Engineer: The target is nucleoside 2-deoxyribosyltransferase from Vibrio aestuarianus.

Target sequence: MYPLDNEIDMNSVSKETMGLEISRANEALILSADAVIANLTPFRGASADVGTVYEVGMAKGLRKVILGYTHDERKFLQRNIDELNRVCVSEGQYRDHNDMAIEDFNLVDNLMIDGGVTYPIIKREVSNVDEMYRSLAAFEECLVQLHRHYYPRGYVA

Starting minibinder: MSLEEFEEELRDLESGGAGERRLTILLPVKAEEDEEEDMEERIVEIVRNVLEGGGLEILELRVYVIDADDDDKDFVIAIRYRVR

Modelled complex:
């Protein structure tokens, strides 16, 4: 294992500068990668981590191969219903307490996320929060799909 | 390792001999610092099992871990291989 040393002396630069340097480093990683396997499990809300979503979007623009997985079995609509207070239904449409429509396309996450990944998001429910971050079964499934992406006939030389 | 050194290592993998291929996978995850070594070992095992079982000969496998903050990790999996 090879840690990447992007650390900046915290006492000599602002937190803002450090954050922007980390961002630049992460973008360089995306540029250098052939594929992204993204954990899209909801984080601090109904949707995947915004940083991960940005990486998916950038990788998509760079035409990388993108595999996604989630440990939440719910679809995006249900997660929003669970997250938001006072959700109502008006004329067959779900709306939040500000009368703003809730996305309802029967997708795993926001339509830009589901549309951004190269293959359908792999779903694997886990029994508790610790398994949401430690289980690698979904990663293995993504890697099988990635191998099939490059070698669709199960290549043997 | 600096970002510049990392980028040079990836370029060196690209200069492998004829018939060799490379694959670099970015895996963003949430993991605590004390889980990194165990997670790396499990990733390496899965990668070897899936890719070698799929007919690839792995010539070199490197895993880099890049911290964004305490619990945001980017694992970069760099593989040099040959199709059997």
């Amino acid at each position: 294992m090879y840690p990447l040393d992007n650390e900046i002396d915290m006492n000599s630069v602002s937190k803002e500068t450090m954050g922007l340097e980390i961002s630049r480093a992460n973008e360089a990683l995306i540029l250098s990668a052939d594929a992204v396997i993204a954990n899209l499990t909801p984080f601090r809300g109904a949707s995947a981590d915004v940083g991960t979503v940005y990486e998916v979007g950038m990788a998509k623009g760079l035409r990388k191969v993108i595999l996604g997985y989630t440990h939440d079995e719910r679809k995006f609509l249900q997660r929003n219903i669970d997250e938001l207070n006072r959700v109502c239904v008006s004329e067959g449409q779900y709306r939040d307490h500000n009368d703003m429509a809730i996305e309802d396309f029967n997708l795993v996450d926001n339509l830009m996320i589901d549309g951004g990944v190269t293959y359908p998001i792999i779903k694997r429910e886990v029994s508790n929060v610790d398994e949401m971050y430690r289980s690698l079964a979904a990663f293995e499934e993504c890697l099988v799909q990635l191998h099939r992406h490059y070698y669709p006939r199960g290549y043997v030389a | 390792m600096s970002l510049e050194e990392f980028e040079e290592e990836l370029r060196d993998l690209e200069s492998g001999g004829a018939g060799e291929r490379r694959l670099t996978i970015l895996l963003p995850v949430k993991a605590e610092e004390d889980e990194e070594e165990d997670m790396e070992e499990r990733i390496v095992e899965i990668v070897r099992n899936v890719l070698e079982g799929g007919g690839l000969e792995i010539l070199e496998l490197r895993v880099y871990v890049i911290d964004a903050d305490d619990d945001d990790k980017d694992f970069v999996i760099a593989i040099r291989y040959r199709v059997r």

Analyst: All structures and binding effects here are computed, not measured.

Engineer: What does E7V/L23H do to the binder?

Analyst: It is disfavored by the calculation. In the binder's first strand, Leu23 lies against the target's Asp34 and Tyr150, while histidine keeps only Tyr150. The more polar ring may fit less well. Position 7 has no lasting target contact either way.

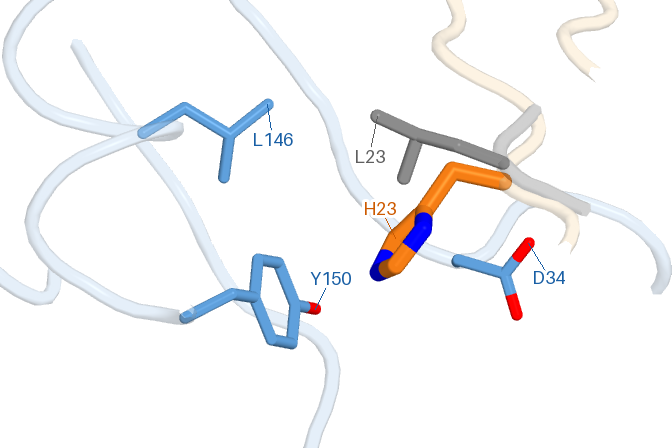
L23H beside target Asp34, Leu146 and Tyr150, with the old side chain gray, the new one orange and target residues blue. Only one of the repeated predictions is pictured each time, with dashes for its possible hydrogen bonds; the description keeps to bonds found in a majority of the models.

Engineer: And E37S/L56F/R62Y?

Analyst: That set is computed to be unfavorable. Phe56, in the second strand, meets the target's His147 and Tyr151 as leucine does. Ser37 gives up a faint contact with target Met1, and Tyr62 gains a firmer one. Nearby, binder Gly54 loses its backbone hydrogen bond to target His147, so the larger ring may disturb this corner.

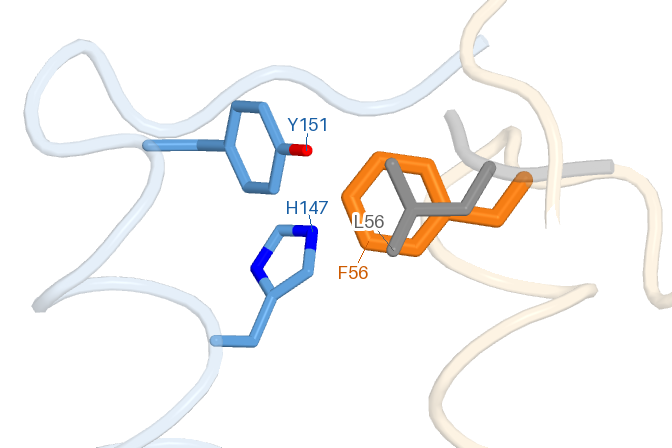
L56F with target His147 and Tyr151.

Engineer: How does L27I/D74N fare?

Analyst: The calculation favors it, and it becomes the best design so far. Asp74, in the third strand, sits near the target's Glu55, like charge against like. Neutral asparagine removes that pairing, hydrogen-bonds to target Asn26 and touches Leu29. Ile27 keeps target Phe139 but loses Ile37. Relief of repulsion is a plausible cause, though neither substitution appears alone.

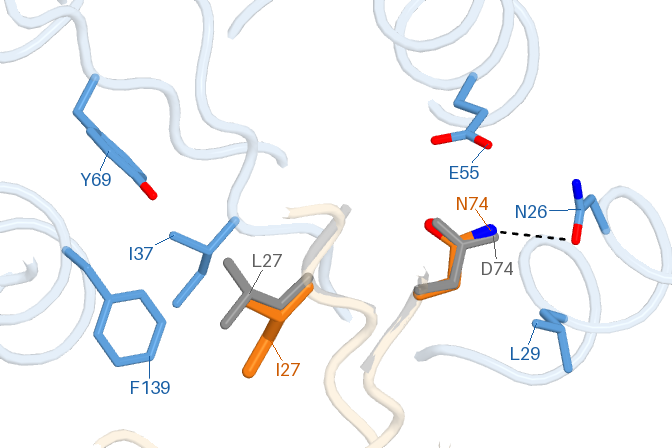
D74N and L27I among target Asn26, Leu29, Ile37, Glu55 and Phe139.

Engineer: With those carried forward, what about L23Y/L26W/K30S?

Analyst: It is strongly disfavored by the calculation. All three lie in the first strand. Ser30 loses lysine's salt bridge to target Asp49 and its contacts with Phe43 and Tyr133. Tyr23 trades target Asp34 for Leu146. Trp26 keeps leucine's contacts and also reaches target Asn26 and Glu55, but binder Asn74 loses its bond to Asn26. Crowding and the missing charge could both matter.

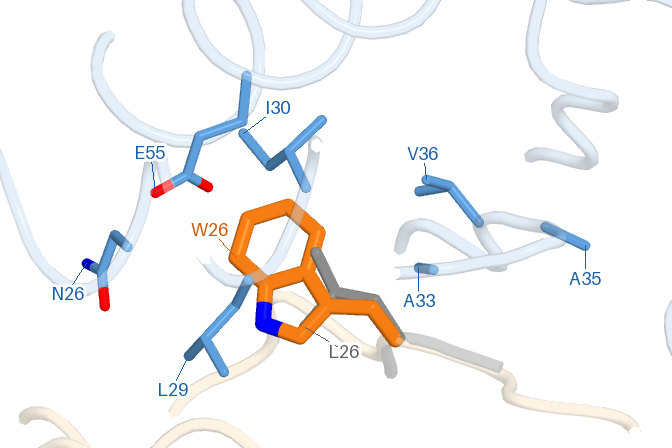
L26W near target Asn26, Leu29, Ile30, Val36 and Glu55.

Engineer: What comes of T24S/L26M/K30D?

Analyst: The result is computed to be unfavorable. Ser24 adds hydrogen bonds to target Ser32 and Asp34 but loses Ala33, and Met26 exchanges target Val36 for Glu55. Asp30 forfeits the salt bridge, since an acid cannot pair with the target's Asp49. That loss recurs from the previous round, suggesting lysine is useful here.

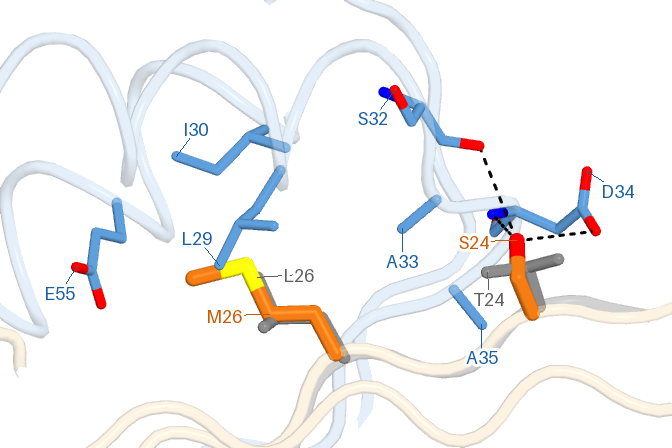
L26M and T24S with target Leu29, Ile30, Ser32, Ala33, Asp34 and Glu55.

Engineer: Where does E9D/N49R/I66Q land?

Analyst: It is favored by the calculation and takes over as the best design so far. In the second helix, Arg49 forms a salt bridge with target Glu140, where asparagine had no stable partner. In the second strand, Gln66 keeps isoleucine's contacts with target Leu4 and Leu29, adds Ala25 and hydrogen-bonds to Asn6. Its carbon stem and amide tip seem to suit that mixed surface. Asp9 only grazes target Tyr2. The credit cannot be divided among them.

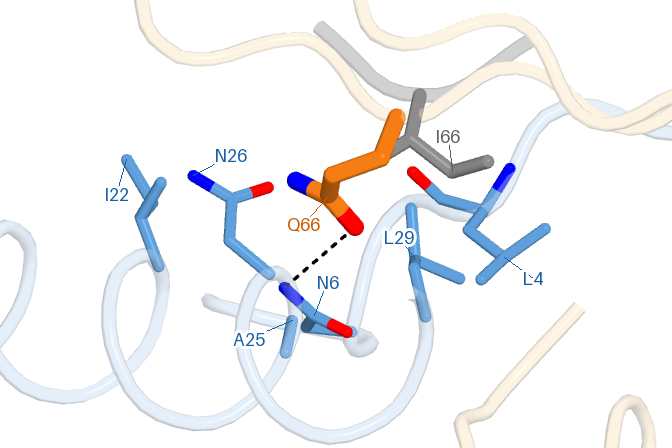
I66Q with target Leu4, Asn6, Ala25 and Leu29.

Engineer: Building on that design, what does L26P/A68L give?

Analyst: A large change, computed to be unfavorable. Binder Leu26 pairs its backbone with target Ala35 and Ile37, and its side chain meets Leu29, Ile30 and Val36. Proline loses all this and the binder moves, probably because proline lacks the backbone NH that strand pairing needs. Leu68 drops alanine's faint contacts with target Ile22 and Asn26.

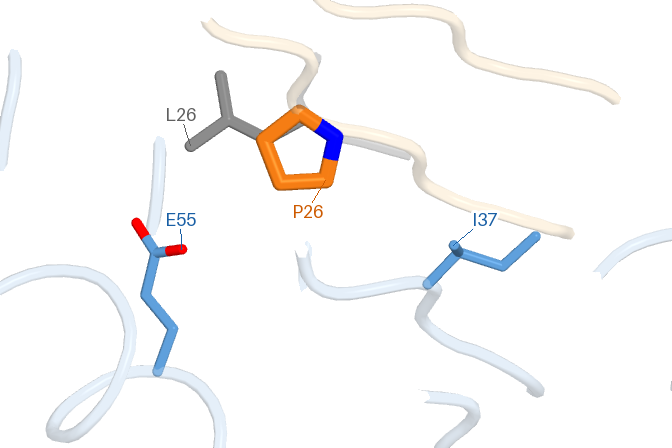
L26P near target Ile37 and Glu55, with the old binder laid onto the new pose.

Engineer: And L26P/A31F/L56N?

Analyst: The calculation disfavors this heavily too. Pro26 again loses the backbone bonds, and the binder sits differently. Asn56 leaves target Tyr151 and only skims His147, while Phe31, in a loop, brushes target Arg134. Proline is the common suspect in both rounds.

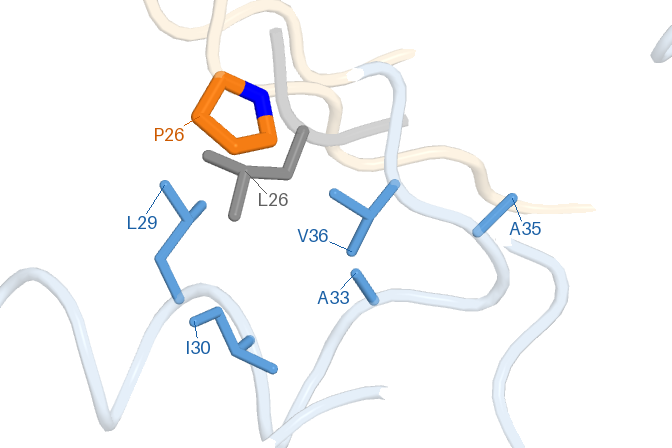
L26P with target Leu29, Ile30, Ala35 and Val36.

Engineer: What happens with L10R/L56N?

Analyst: The pair is computed to be strongly unfavorable. Small, polar Asn56 again fails to cover the target's His147 and Tyr151 rings as leucine does. Arg10, in the first helix, loses only a marginal contact with target Ser32. The binder's Met1 also loses its backbone bonds to target Pro3 and Asp5.

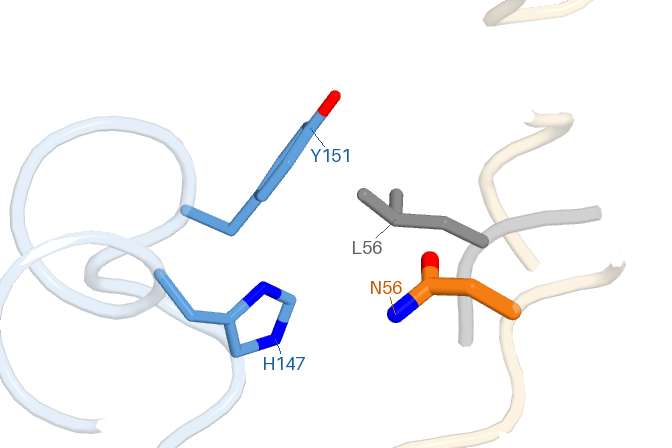
L56N beside target His147 and Tyr151.

Engineer: How about L10R/L13Y?

Analyst: It is computed to be about neutral, so the best design so far stays. Neither new side chain holds on to the target. Since Arg10 is tolerated here, L56N is the likelier cause of the previous round's loss.

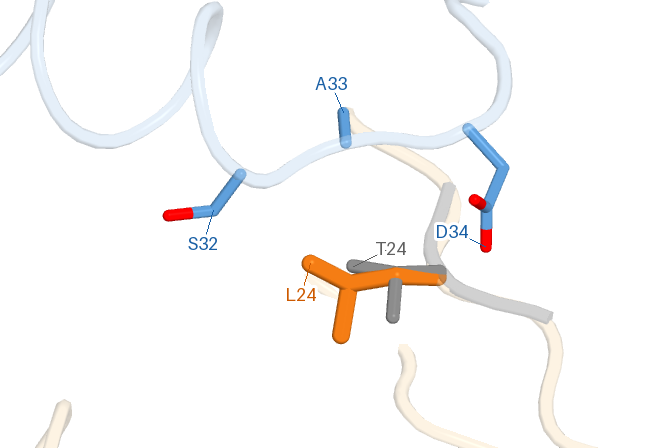
T24L with target Ser32, Ala33 and Asp34.

Engineer: And separately, L3E/T24L/Q66D?

Analyst: It is sharply disfavored by the calculation. Shorter, charged Asp66 loses glutamine's hydrogen bond to target Asn6 and its contacts with Leu4, Ala25 and Leu29. Glu3, in the first helix, gives up most of leucine's hold on target Ala25 and Ala28. Leu24 preserves the backbone bonds and adds target Ser32. The two acids facing largely nonpolar surface look the likelier culprits.

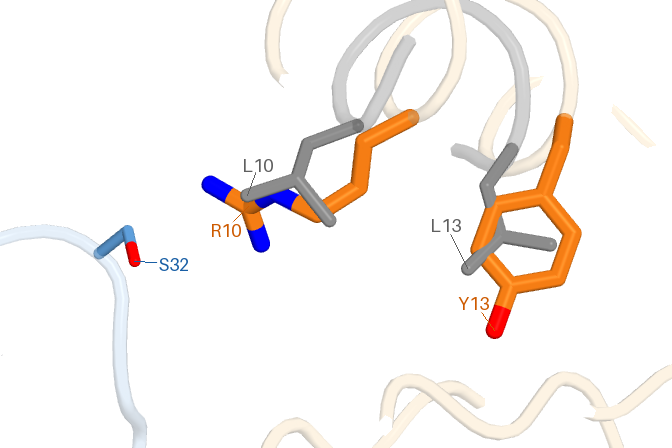
L10R and L13Y near target Ser32.

Engineer: What is the effect of E36A/V47I?

Analyst: The calculation shows little difference, and neither is kept. In the second helix, Ile47 retains valine's contact with target Leu143 and also reaches Phe139, while Ala36 sheds a slight contact with target Met1. This hydrophobic patch seems to accept either branched side chain.

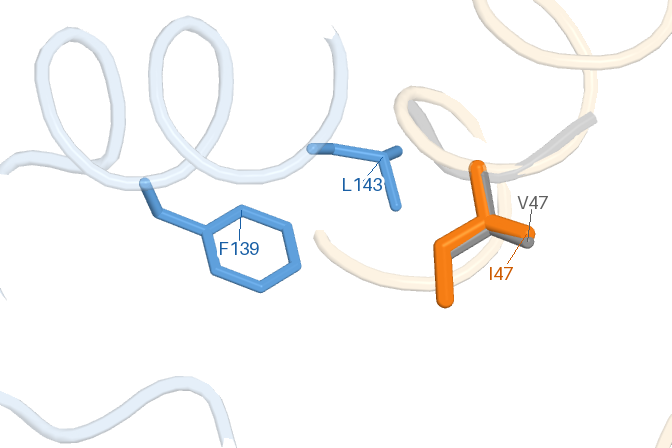
V47I with target Phe139 and Leu143.

Engineer: What about S2R/Y81V?

Analyst: It is computed to be very unfavorable. Tyr81, in the third strand, both lies against and hydrogen-bonds to the target's Tyr151. Valine, lacking the ring and hydroxyl, hardly reaches it. Binder Arg21 and Gly54 also lose hydrogen bonds to target Tyr151 and His147. Position 2 is marginal either way, so the missing tyrosine probably matters more.

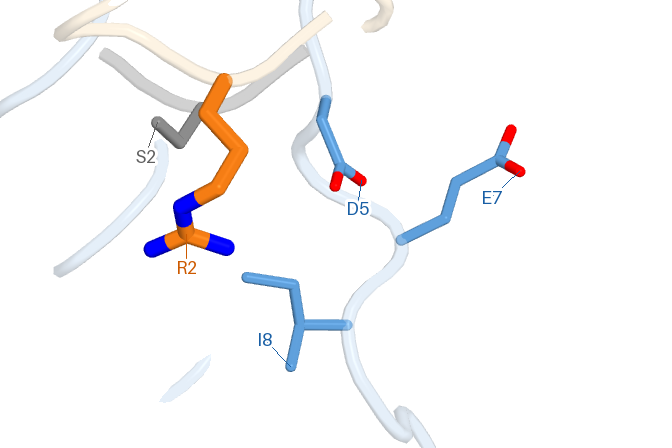
S2R near target Asp5, Glu7 and Ile8.

Engineer: How does F6M/E35K/R49L compare?

Analyst: The calculation disfavors it. Lys35, in the second helix, turns a salt bridge with target Arg134 into a meeting of positive charges, and Leu49 gives up the bridge to target Glu140. In the first helix, Met6 keeps target Leu29 but loses phenylalanine's contacts with Leu4 and Ser32. Any of these could contribute.

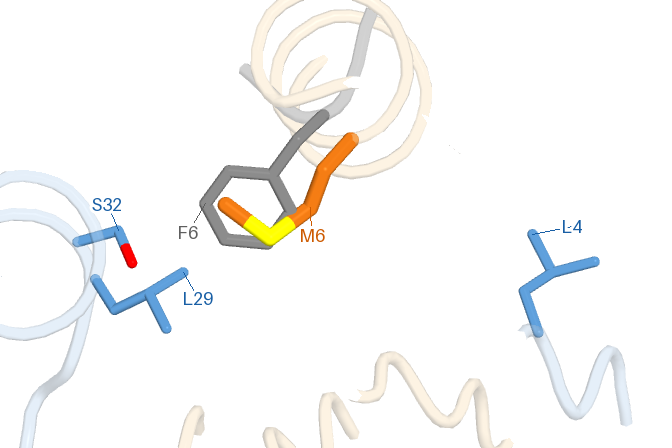
F6M with target Leu4, Leu29 and Ser32.

Engineer: And R42W/V63W/R84V?

Analyst: That combination is computed to be unfavorable. Trp42 still touches target Leu136 but loses arginine's hydrogen bond to the Arg134 backbone. Trp63, in the second strand, loses valine's contact with target Met1 and its backbone bond to Tyr2, perhaps through sheer bulk. Val84 merely brushes the target's C-terminus.

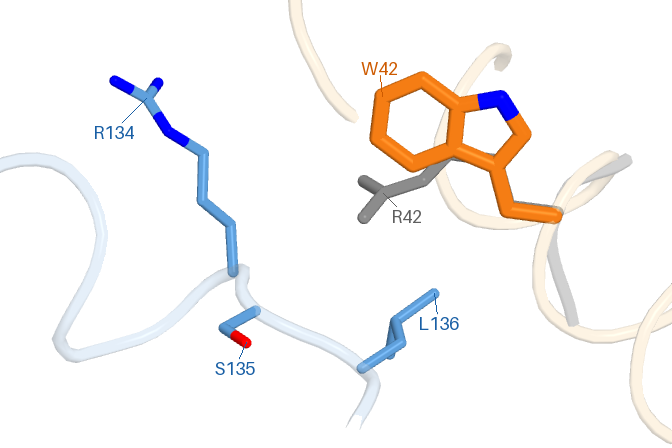
R42W beside target Arg134, Ser135 and Leu136.

Engineer: What follows from V65A/D72L/F75W?

Analyst: It is disfavored by a wide margin in the calculation. Binder Val65 touches target Met1 and Pro3 and pairs its backbone with Tyr2 and Leu4. All of that goes with alanine, a smaller residue and a poorer strand former. Leu72 removes a like charge near target Asp49 and touches Phe43, but any benefit is outweighed. Position 75 stays off the target.

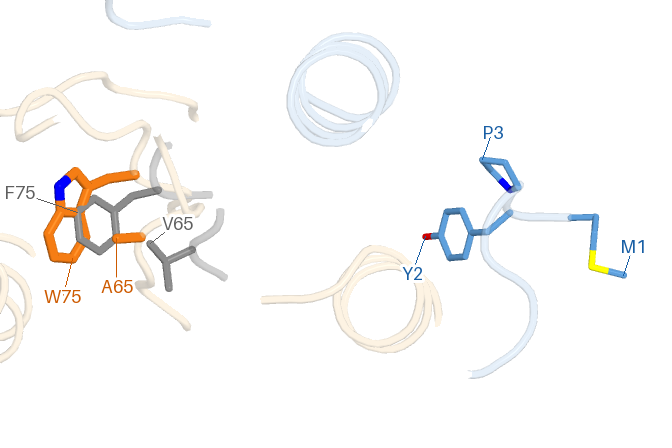
V65A and F75W with target Met1, Tyr2 and Pro3.

Engineer: What does E40M/I46Y change?

Analyst: It is computed to be roughly neutral and is not carried forward. In the second helix, Met40 touches target Met1 as glutamate does, and Tyr46 meets the same target Leu136, Phe139 and Glu140 as isoleucine. The larger side chain apparently fits without finding a new partner.

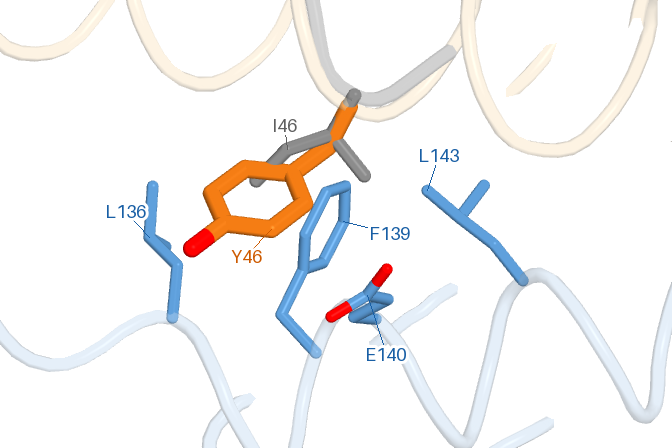
I46Y with target Leu136, Phe139, Glu140 and Leu143.

Engineer: And T24V/M39L?

Analyst: The calculation leaves it about level with the best design so far. Val24 matches threonine's shape, keeping target Ala33 and the backbone bonds to Asp34 and Ala35, so the hydroxyl seems dispensable. Leu39 keeps target Leu136 but loses Arg134.

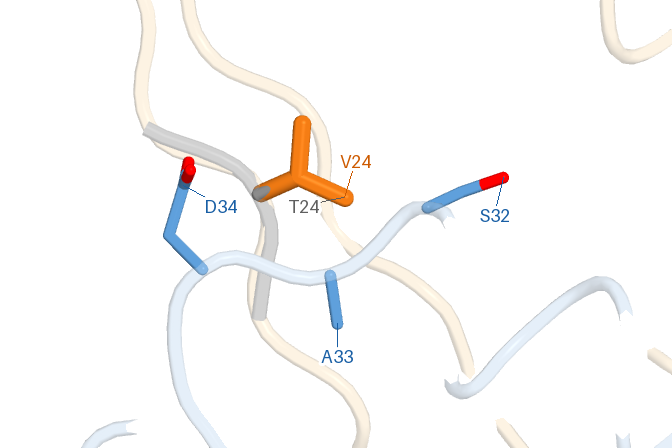
T24V with target Ser32, Ala33 and Asp34.

Engineer: Which design is best overall?

Analyst: The one carrying E9D/L27I/N49R/I66Q/D74N. The calculation favors it over the start and predicts its interface with confidence.

Its sequence is: MSLEEFEEDLRDLESGGAGERRLTILIPVKAEEDEEEDMEERIVEIVRRVLEGGGLEILELRVYVQDADDDDKNFVIAIRYRVR

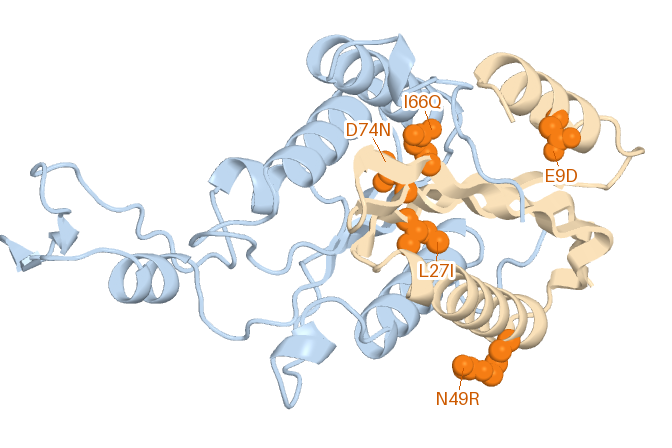
The final complex, with the target pale blue, the binder pale orange and side chains that differ from the start as orange spheres.

Engineer: What does this target want from a binder?

Analyst: The predictions favor backbone pairing in two places: binder positions 24 and 26 along target Asp34 to Ile37, and binder Val63 and Val65 along the target's N-terminus. They favor leucine at 23 and 26, nonpolar side chains at 46 and 47 against the target helix around Phe139, and Leu56 and Tyr81 against target Tyr151.

Around that core, the favored design matches charges, with binder Lys30, Glu35 and Arg49 facing target Asp49, Arg134 and Glu140. It places neutral amides at 66 and 74, near target Asn6 and Glu55.

The predictions argue against proline at 26, smaller side chains at 56, 65 or 81, acids at 3, 30 or 66, and tryptophan at 26 or 63. Most of these come from combined substitutions, so each position's share remains an inference.